Redesigning a minibinder against a Paenibacillus universal stress protein

The starting design is a 69-residue minibinder that lays its first strand alongside a strand of its target, a universal stress protein from Paenibacillus, with its helices covering the surface on either side.

Target sequence: MLMLFRHILAAYDGSVQAKRALEKSVQMVDSCSGTKLTVIHAVNLYPLAAGDIMIAPTDAMSESALKRGEELLEEARLYTEGLCRVNTEMIHGSPSKVIIQQAAERGCDLIVVGSRGLGPIQGAMLGSVSRYVVQYAKVPVLVIK

Starting binder sequence: SIEELVEKARQINELFASDGEPIFLAFPDDLSDELKEIKEEFEKQAEKLENFVFFNQEEFLKLLEEEEQ

A model of the two together, with the target as the first chain:
């Protein structure tokens, strides 16, 4: 039958909202029908900046970030077990920019994000990543609380 | 056909309804003809898609500005 979306990109950072977003993405693709699901975890190796100054990570910090990212991809793989047209990938970069760039490069026609990530923003309806994604995406964005 | 799209949208609405939380769907300001048709039909079916909250980018950014105050 008619597919609503052909290629869904789901952002995943292990937060509660991201887990809900991933579960909903899985429900939308239905096993082995025609919709493809790509799950992206962005690893930002330069998370600290003070104005124009970037603080380079140590080798230990880089290794820790990559190990955490691989753990998150394994979680995502378990959530997507049974789907025929799924891939999970870790991409280096700022999460908000990675999501926009990857959706365009892959020709995705829906982006799915959690309303907030692991950041400490309380009271806000959206975290900084989801706000940026909604503002700059060229395709519909599904925001899961 | 449009009827098939509406039925698919209704199925998605019911799939997400069990969470009890509003579902936010933001559309880009520059929509393709197909996305315009989908958006218009979702808005016409608002009673059946009651768990969805639909935005364009401008409306969504206005809500964020109000929330931050």
């Amino acid at each position: 039958m008619l597919m609503l979306f052909r290629h869904i990109l789901a952002a995943y950072d292990g937060s509660v909202q991201a887990k809900r977003a991933l579960e909903k993405s899985v429900q939308m693709v239905d096993s082995c029908s025609g919709t493809k699901l790509t799950v992206i975890h962005a690893v930002n190796l330069y998370p600290l900046a003070a104005g124009d100054i970037m603080i380079a990570p140590t080798d230990a910090m880089s290794e820790s970030a990559l190990k955490r990212g691989e753990e998150l991809l394994e979680e995502a793989r378990l959530y997507t077990e049974g789907l025929c047209r799924v891939n999970t990938e870790m991409i280096h970069g700022s999460p908000s920019k990675v999501i926009i760039q990857q959706a365009a490069e892959r020709g995705c026609d829906l982006i799915v994000v959690g309303s907030r990530g692991l950041g400490p923003i309380q009271g806000a309806m959206l975290g900084s990543v989801s706000r940026y994604v909604v503002q700059y995406a060229k395709v519909p964005v599904l925001v899961i609380k | 056909s449009i009827e098939e799209l509406v039925e698919k949208a209704r199925q998605i609405n019911e799939l997400f309804a069990s969470d009890g939380e509003p579902i936010f769907l933001a559309f880009p300001d520059d929509l393709s003809d197909e996305l315009k048709e989908i958006k218009e039909e979702f808005e016409k079916q608002a009673e059946k898609l009651e768990n969805f909250v639909f935005f364009n980018q401008e409306e969504f950014l206005k809500l964020l500005e109000e929330e931050e105050q």

Binder Phe24 and Ala26 make backbone hydrogen bonds with target Val143 and Val141. On one side of this pairing, binder Leu15 and Phe16 rest against the target helix bearing Lys24, Gln27 and Met28. On the other, binder Phe60 and Leu64 cover target Leu126, and binder Glu68 forms a salt bridge with target Arg131. Every structure here, like every gain, loss or tie, is computed rather than measured.

Round 1 makes P22T+A26S, and the binder is less likely to bind, by the model. No reliable pose emerges. Binder Pro22 had no lasting contact, whereas Ala26 lay against target Val134. A hydroxyl may be unwelcome beside that nonpolar side chain, though losing proline could also loosen the binder's loop.

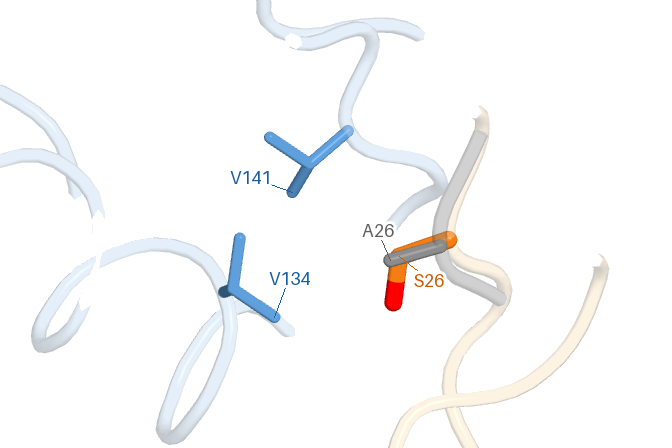
A26S beside target Val134 and Val141, with the old side chain gray, the new one orange and target residues blue. These views use one predicted model apiece and draw its polar contacts as dashes; only those that persist from model to model count as bonds in the text.

In round 2, A17S is predicted to be neutral. Neither alanine nor serine at this binder loop position keeps hold of the target. Contacts appear elsewhere, such as binder Ile12 with target Phe5, but the starting design remains the running best.

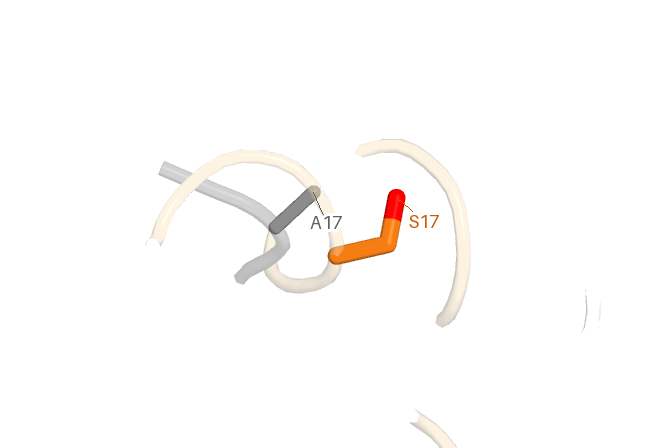
A17S, with no target residue near enough to draw.

Round 3 brings F16Y+I23W, and the modelled interaction gets much weaker. Binder Phe16 had rested on target Lys24 and Met28, and binder Ile23 on target Leu142. The larger replacements may crowd this patch, but the variant cannot be placed with enough confidence to tell.

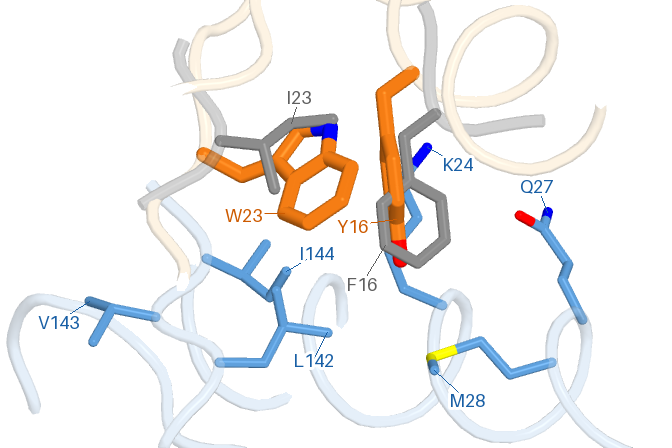
F16Y+I23W among target Lys24, Gln27, Met28, Leu142 and Ile144.

With K8R+S18D in round 4, the modelled interaction is about unchanged. Binder Lys8 only grazed target Leu2 and Leu4, while arginine there donates a hydrogen bond to the backbone of target Met28. Binder position 18 stays free of the target. The added bond brings no evident net benefit, and neither change is kept.

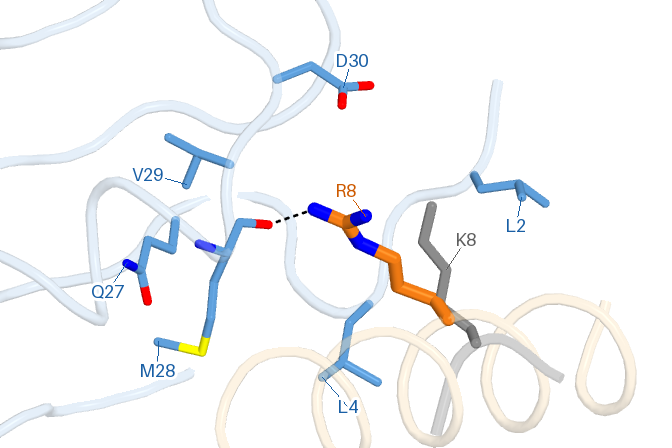
K8R near target Leu2, Leu4, Gln27 and Met28.

Round 5, K8M+L15M+F16R+L61A, is predicted to destabilize the complex. The new pose is uncertain, leaving the old contacts as the guide. Arginine at binder position 16 would bring positive charge near target Lys24, and alanine at binder position 61 would shorten a side chain that reached target Gln135. Either could hurt, as could the methionines.

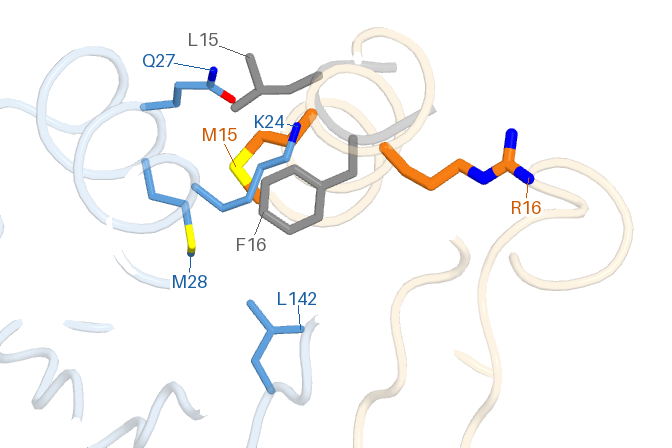
L15M+F16R with target Lys24, Gln27, Met28 and Leu142.

Round 6, F24Y+L25A+A26V+L64I, is predicted to stabilize the complex greatly and becomes the running best. Both backbone hydrogen bonds of the strand survive. Binder Tyr24 keeps target Met125 and Lys145 and now also leans on Val143. Binder Ala25 only skims target Leu142, Val26 gives up target Val134, and Ile64 trades target Arg131 for Met125 while holding Leu126.

The pose shifts, bringing binder Ile23 onto target Lys24 and Ile144 and breaking the salt bridge from binder Asp19 to that lysine. Less bulk at binder position 25 may let the strand settle differently, but no single change can take the credit.

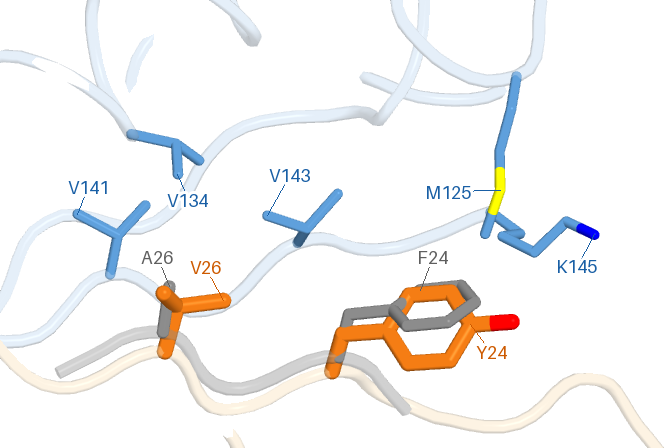
F24Y+A26V against target Met125, Val134, Val141, Val143 and Lys145.

E41L, added in round 7, is predicted to be beneficial and is carried forward. Binder Glu41 lay against target Leu4, yet the leucine replacing it has no stable partner on the target. The pose moves again, and binder Glu4 meets target Leu2 while binder Lys8 and Ile12 meet target Leu4. Removing a charge beside this nonpolar N-terminal segment may help it settle against the binder's first helix.

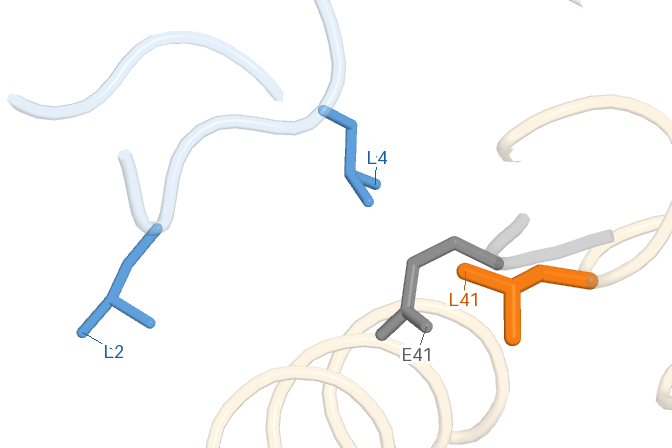
E41L near target Leu2 and Leu4.

Round 8 tries D19P+E40K, and the modelled interaction gets weaker. Neither binder position steadily touches the target before or after, so the effect seems indirect. Binder Glu4, Lys8 and Ile12 release the target's N-terminal segment, which lies against binder Leu41 and Phe42 instead.

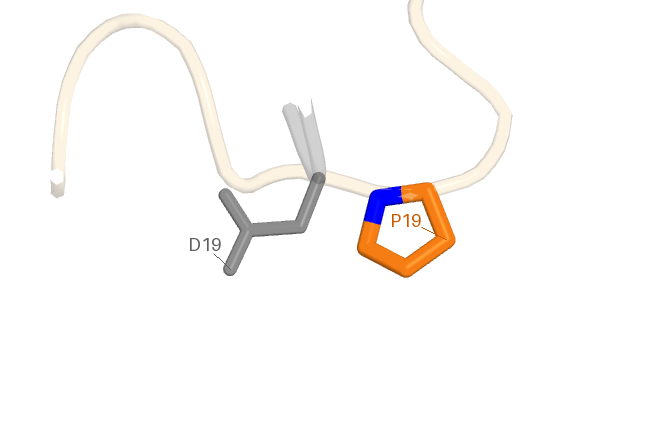
D19P, with no target residue within drawing range.

After I38L+L63F in round 9, the binder is less likely to bind, by the model. Binder Leu38 touches target Leu4 and Phe5 as isoleucine did, while binder position 63 loses its faint contact with target Met125. The pose shifts, and first-helix contacts with target Leu2 and Leu4 are lost again, which may matter more than either local difference.

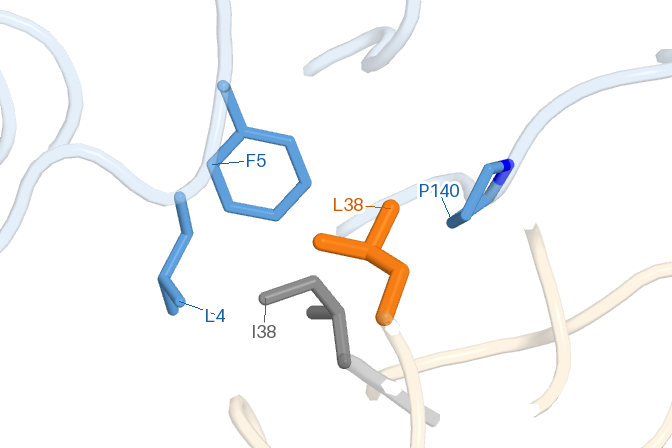
I38L beside target Leu4, Phe5 and Pro140.

Y24W+E68Q, in round 10, is predicted to be deleterious. Binder Trp24 retains the partners and backbone bond of tyrosine, but uncharged Gln68 loses the salt bridge to target Arg131. That is a plausible cost, although the larger ring could contribute, and binder Leu15 also slips from target Lys24 and Met28.

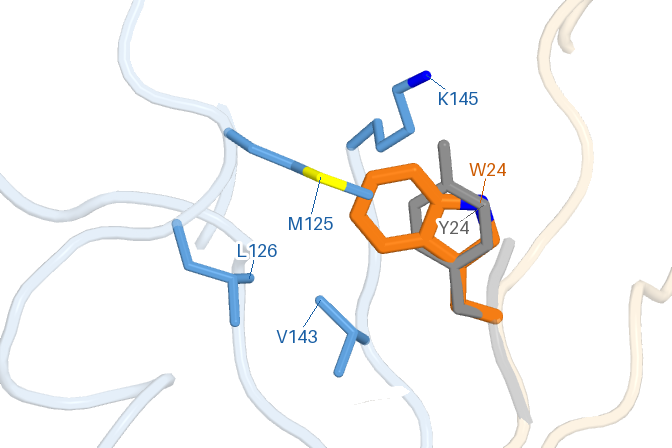
Y24W with target Met125, Leu126, Val143 and Lys145.

Round 11 makes F16L+E21I, which is predicted to destabilize the complex. Binder Leu16 stays on target Lys24 and Met28 but no longer reaches Leu142, while binder Ile21 adds target Arg20 to its contact with Lys145. These arrangements apparently fail to offset losing the ring's reach, along with contacts from binder Glu4, Lys8 and Ile12 to the target's N-terminal segment.

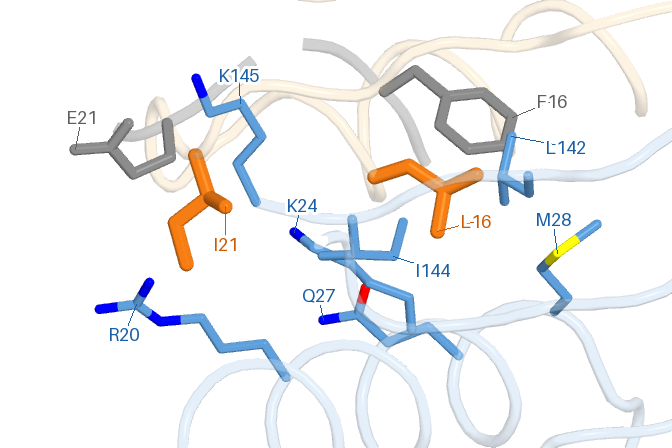
F16L+E21I among target Arg20, Lys24, Met28, Leu142 and Lys145.

In round 12, L31R makes the binder far less likely to bind, by the model. Binder Leu31 sat in a loop, brushing target Lys138 and Pro140, and arginine finds no lasting contact there. Repulsion from that lysine or disturbance of the binder's own packing could be responsible. Farther away, binder Phe16 loses target Leu142.

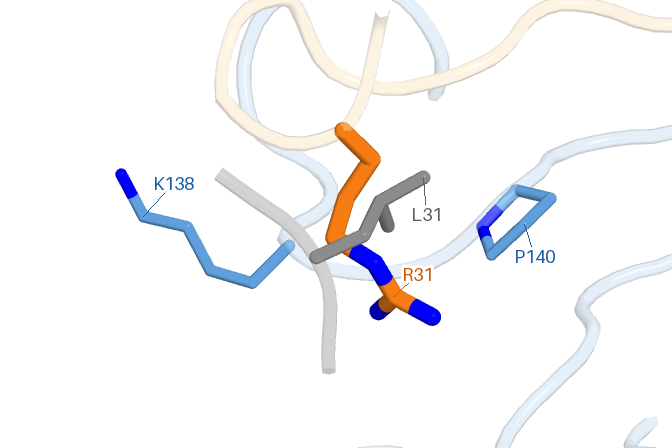
L31R near target Lys138 and Pro140.

In round 13, L31I+V53K makes the modelled interaction stronger, and both changes join the running best. Binder Ile31 merely grazes target Lys138, and position 53, on the binder's second strand, has no persistent target contact with either side chain. The contacts do not explain the gain, and the two changes cannot be told apart.

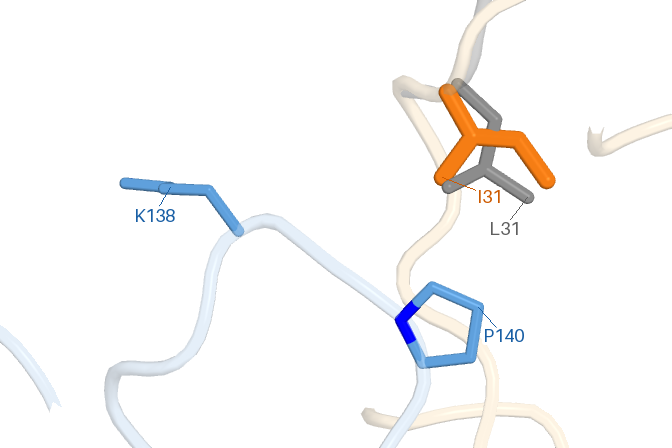
L31I near target Lys138 and Pro140.

Round 14 combines I23F+L35F+E65K+E67H and is predicted to be neutral. Binder Phe23 keeps target Lys24 and Ile144 but loses Leu142, and binder Phe35 exchanges target Phe5 for Val139. In the binder's third helix, His67 settles on target Met125 while Lys65 is clear of target Arg131. These trades may cancel, and the running best stands.

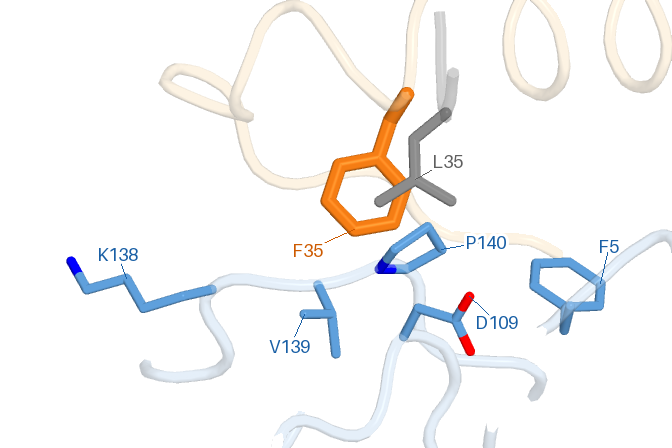
L35F with target Phe5, Asp109, Val139 and Pro140.

F16W+A25L+I31Q+F60S, in round 15, is predicted to be strongly deleterious. Binder Phe60 had covered target Met125, Leu126 and Val134, and serine leaves that nonpolar patch for a hydrogen bond to target Gln135. Binder Trp16 bonds to target Gln27, Leu25 presses on target Leu142, and Gln31 loses touch with the target as the pose shifts. The new hydrogen bonds probably cannot repay the lost burial, though any of the four changes may contribute.

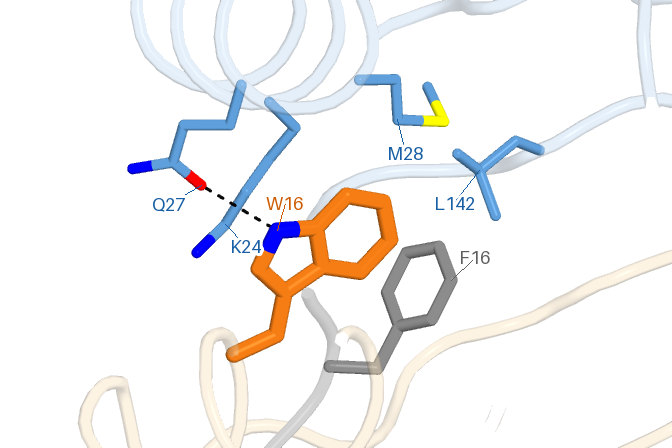
F16W beside target Lys24, Gln27, Met28 and Leu142.

With L15K+Y24Q+Q57L+I64L in round 16, the modelled interaction gets much weaker. There is no dependable pose to inspect. Binder Gln57 had hydrogen-bonded to the backbone of target Val134, Gln135 and Ala137, which a leucine side chain cannot do. The binder also loses its ring against target Met125 and gains a lysine near target Lys24, so several causes are plausible.

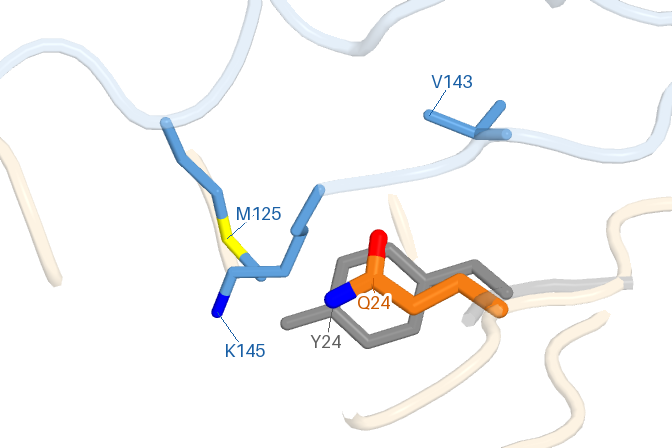
Y24Q with target Met125, Val143 and Lys145.

Round 17, P22I+L61F, leaves the binder about as likely to bind, by the model. Binder Ile22 keeps the backbone hydrogen bond that proline made with target Lys145. Binder Phe61 spreads from target Gln135 onto Arg131 and Val134, but neighboring Phe60 loses target Met125. The extra ring may simply redistribute packing, and neither change is retained.

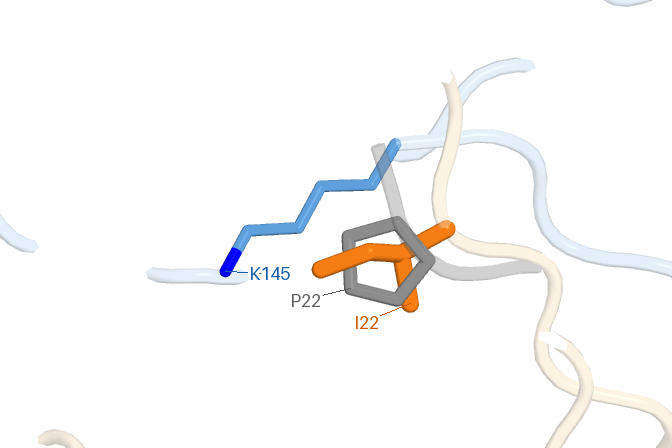
P22I next to target Lys145.

Round 18 makes Y24A+F27K, which is predicted to destabilize the complex severely. The binder can no longer be placed reliably. Its Tyr24 had lain across target Met125, Val143 and Lys145, and its Phe27 on target Pro140. Removing both rings leaves a backbone still capable of hydrogen bonding, which suggests that strand pairing needs side-chain packing as well.

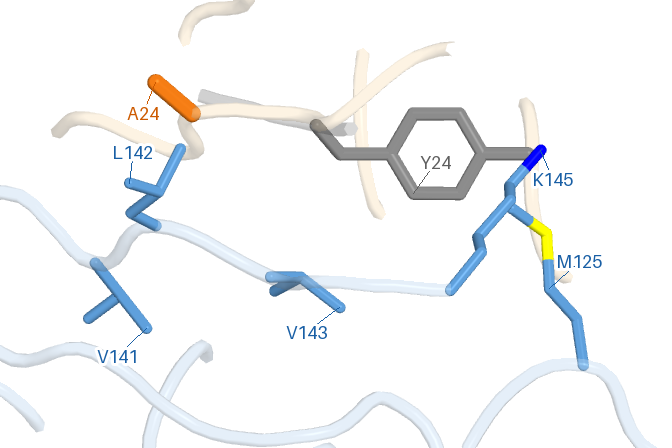
Y24A beside target Met125, Val141, Leu142, Val143 and Lys145.

In round 19, F27L+L35H is predicted to be deleterious. Binder Leu27 still touches target Pro140, while binder His35 keeps target Asp109 and Pro140 but trades Phe5 for Val139. The backbone bond between binder Pro22 and target Lys145 disappears. Phenylalanine at position 35 made the same trade in a neutral round, so histidine's polarity or the missing ring at position 27 seems a likelier cause.

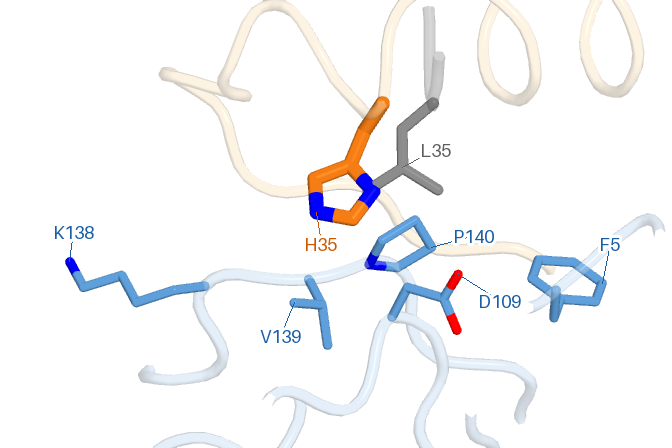
L35H with target Phe5, Asp109, Val139 and Pro140.

The overall best is the design from round 13, carrying F24Y+L25A+A26V+L31I+E41L+V53K+L64I. By the model, it is far more likely to bind than the start, and its interface is predicted with confidence.

Final binder sequence: SIEELVEKARQINELFASDGEPIYAVFPDDISDELKEIKELFEKQAEKLENFKFFNQEEFLKLIEEEEQ

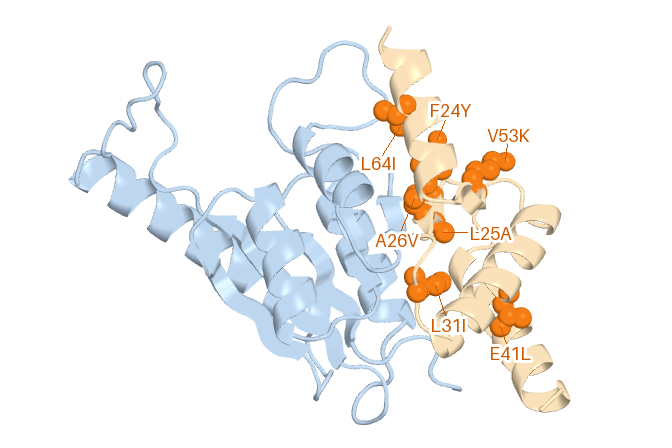
The whole final complex, with the target pale blue, the binder pale orange and side chains that differ from the start as orange spheres.

The predictions favor a binder strand that pairs with target Val141 and Val143, supported by aromatic side chains: binder Tyr24 against target Met125 and Lys145, and binder Phe27 against target Pro140. Between them, the favored binder has a small Ala25 and a branched Val26, though these are supported only as a set with Tyr24 and Ile64.

On one flank, the predictions favor nonpolar binder Phe60 and Ile64 over target Met125 and Leu126, an amide at binder position 57 to bond with the target backbone, and an acid at binder position 68 opposite target Arg131. On the other, they favor binder Leu15, Phe16 and Ile23 around target Lys24, nonpolar binder Leu35 and Ile38 by target Phe5, and the first helix against target Leu2 and Leu4. Peripheral binder positions matter too: leucine is preferred to glutamate at 41, and to arginine at 31, each shown by a single change.

Arginine at binder position 31 is thus the clearest thing to avoid. Combined changes also argue, less directly, against replacing binder Phe16, stripping the rings from binder positions 24, 27 or 60, and giving up nonpolar packing for an extra hydrogen bond.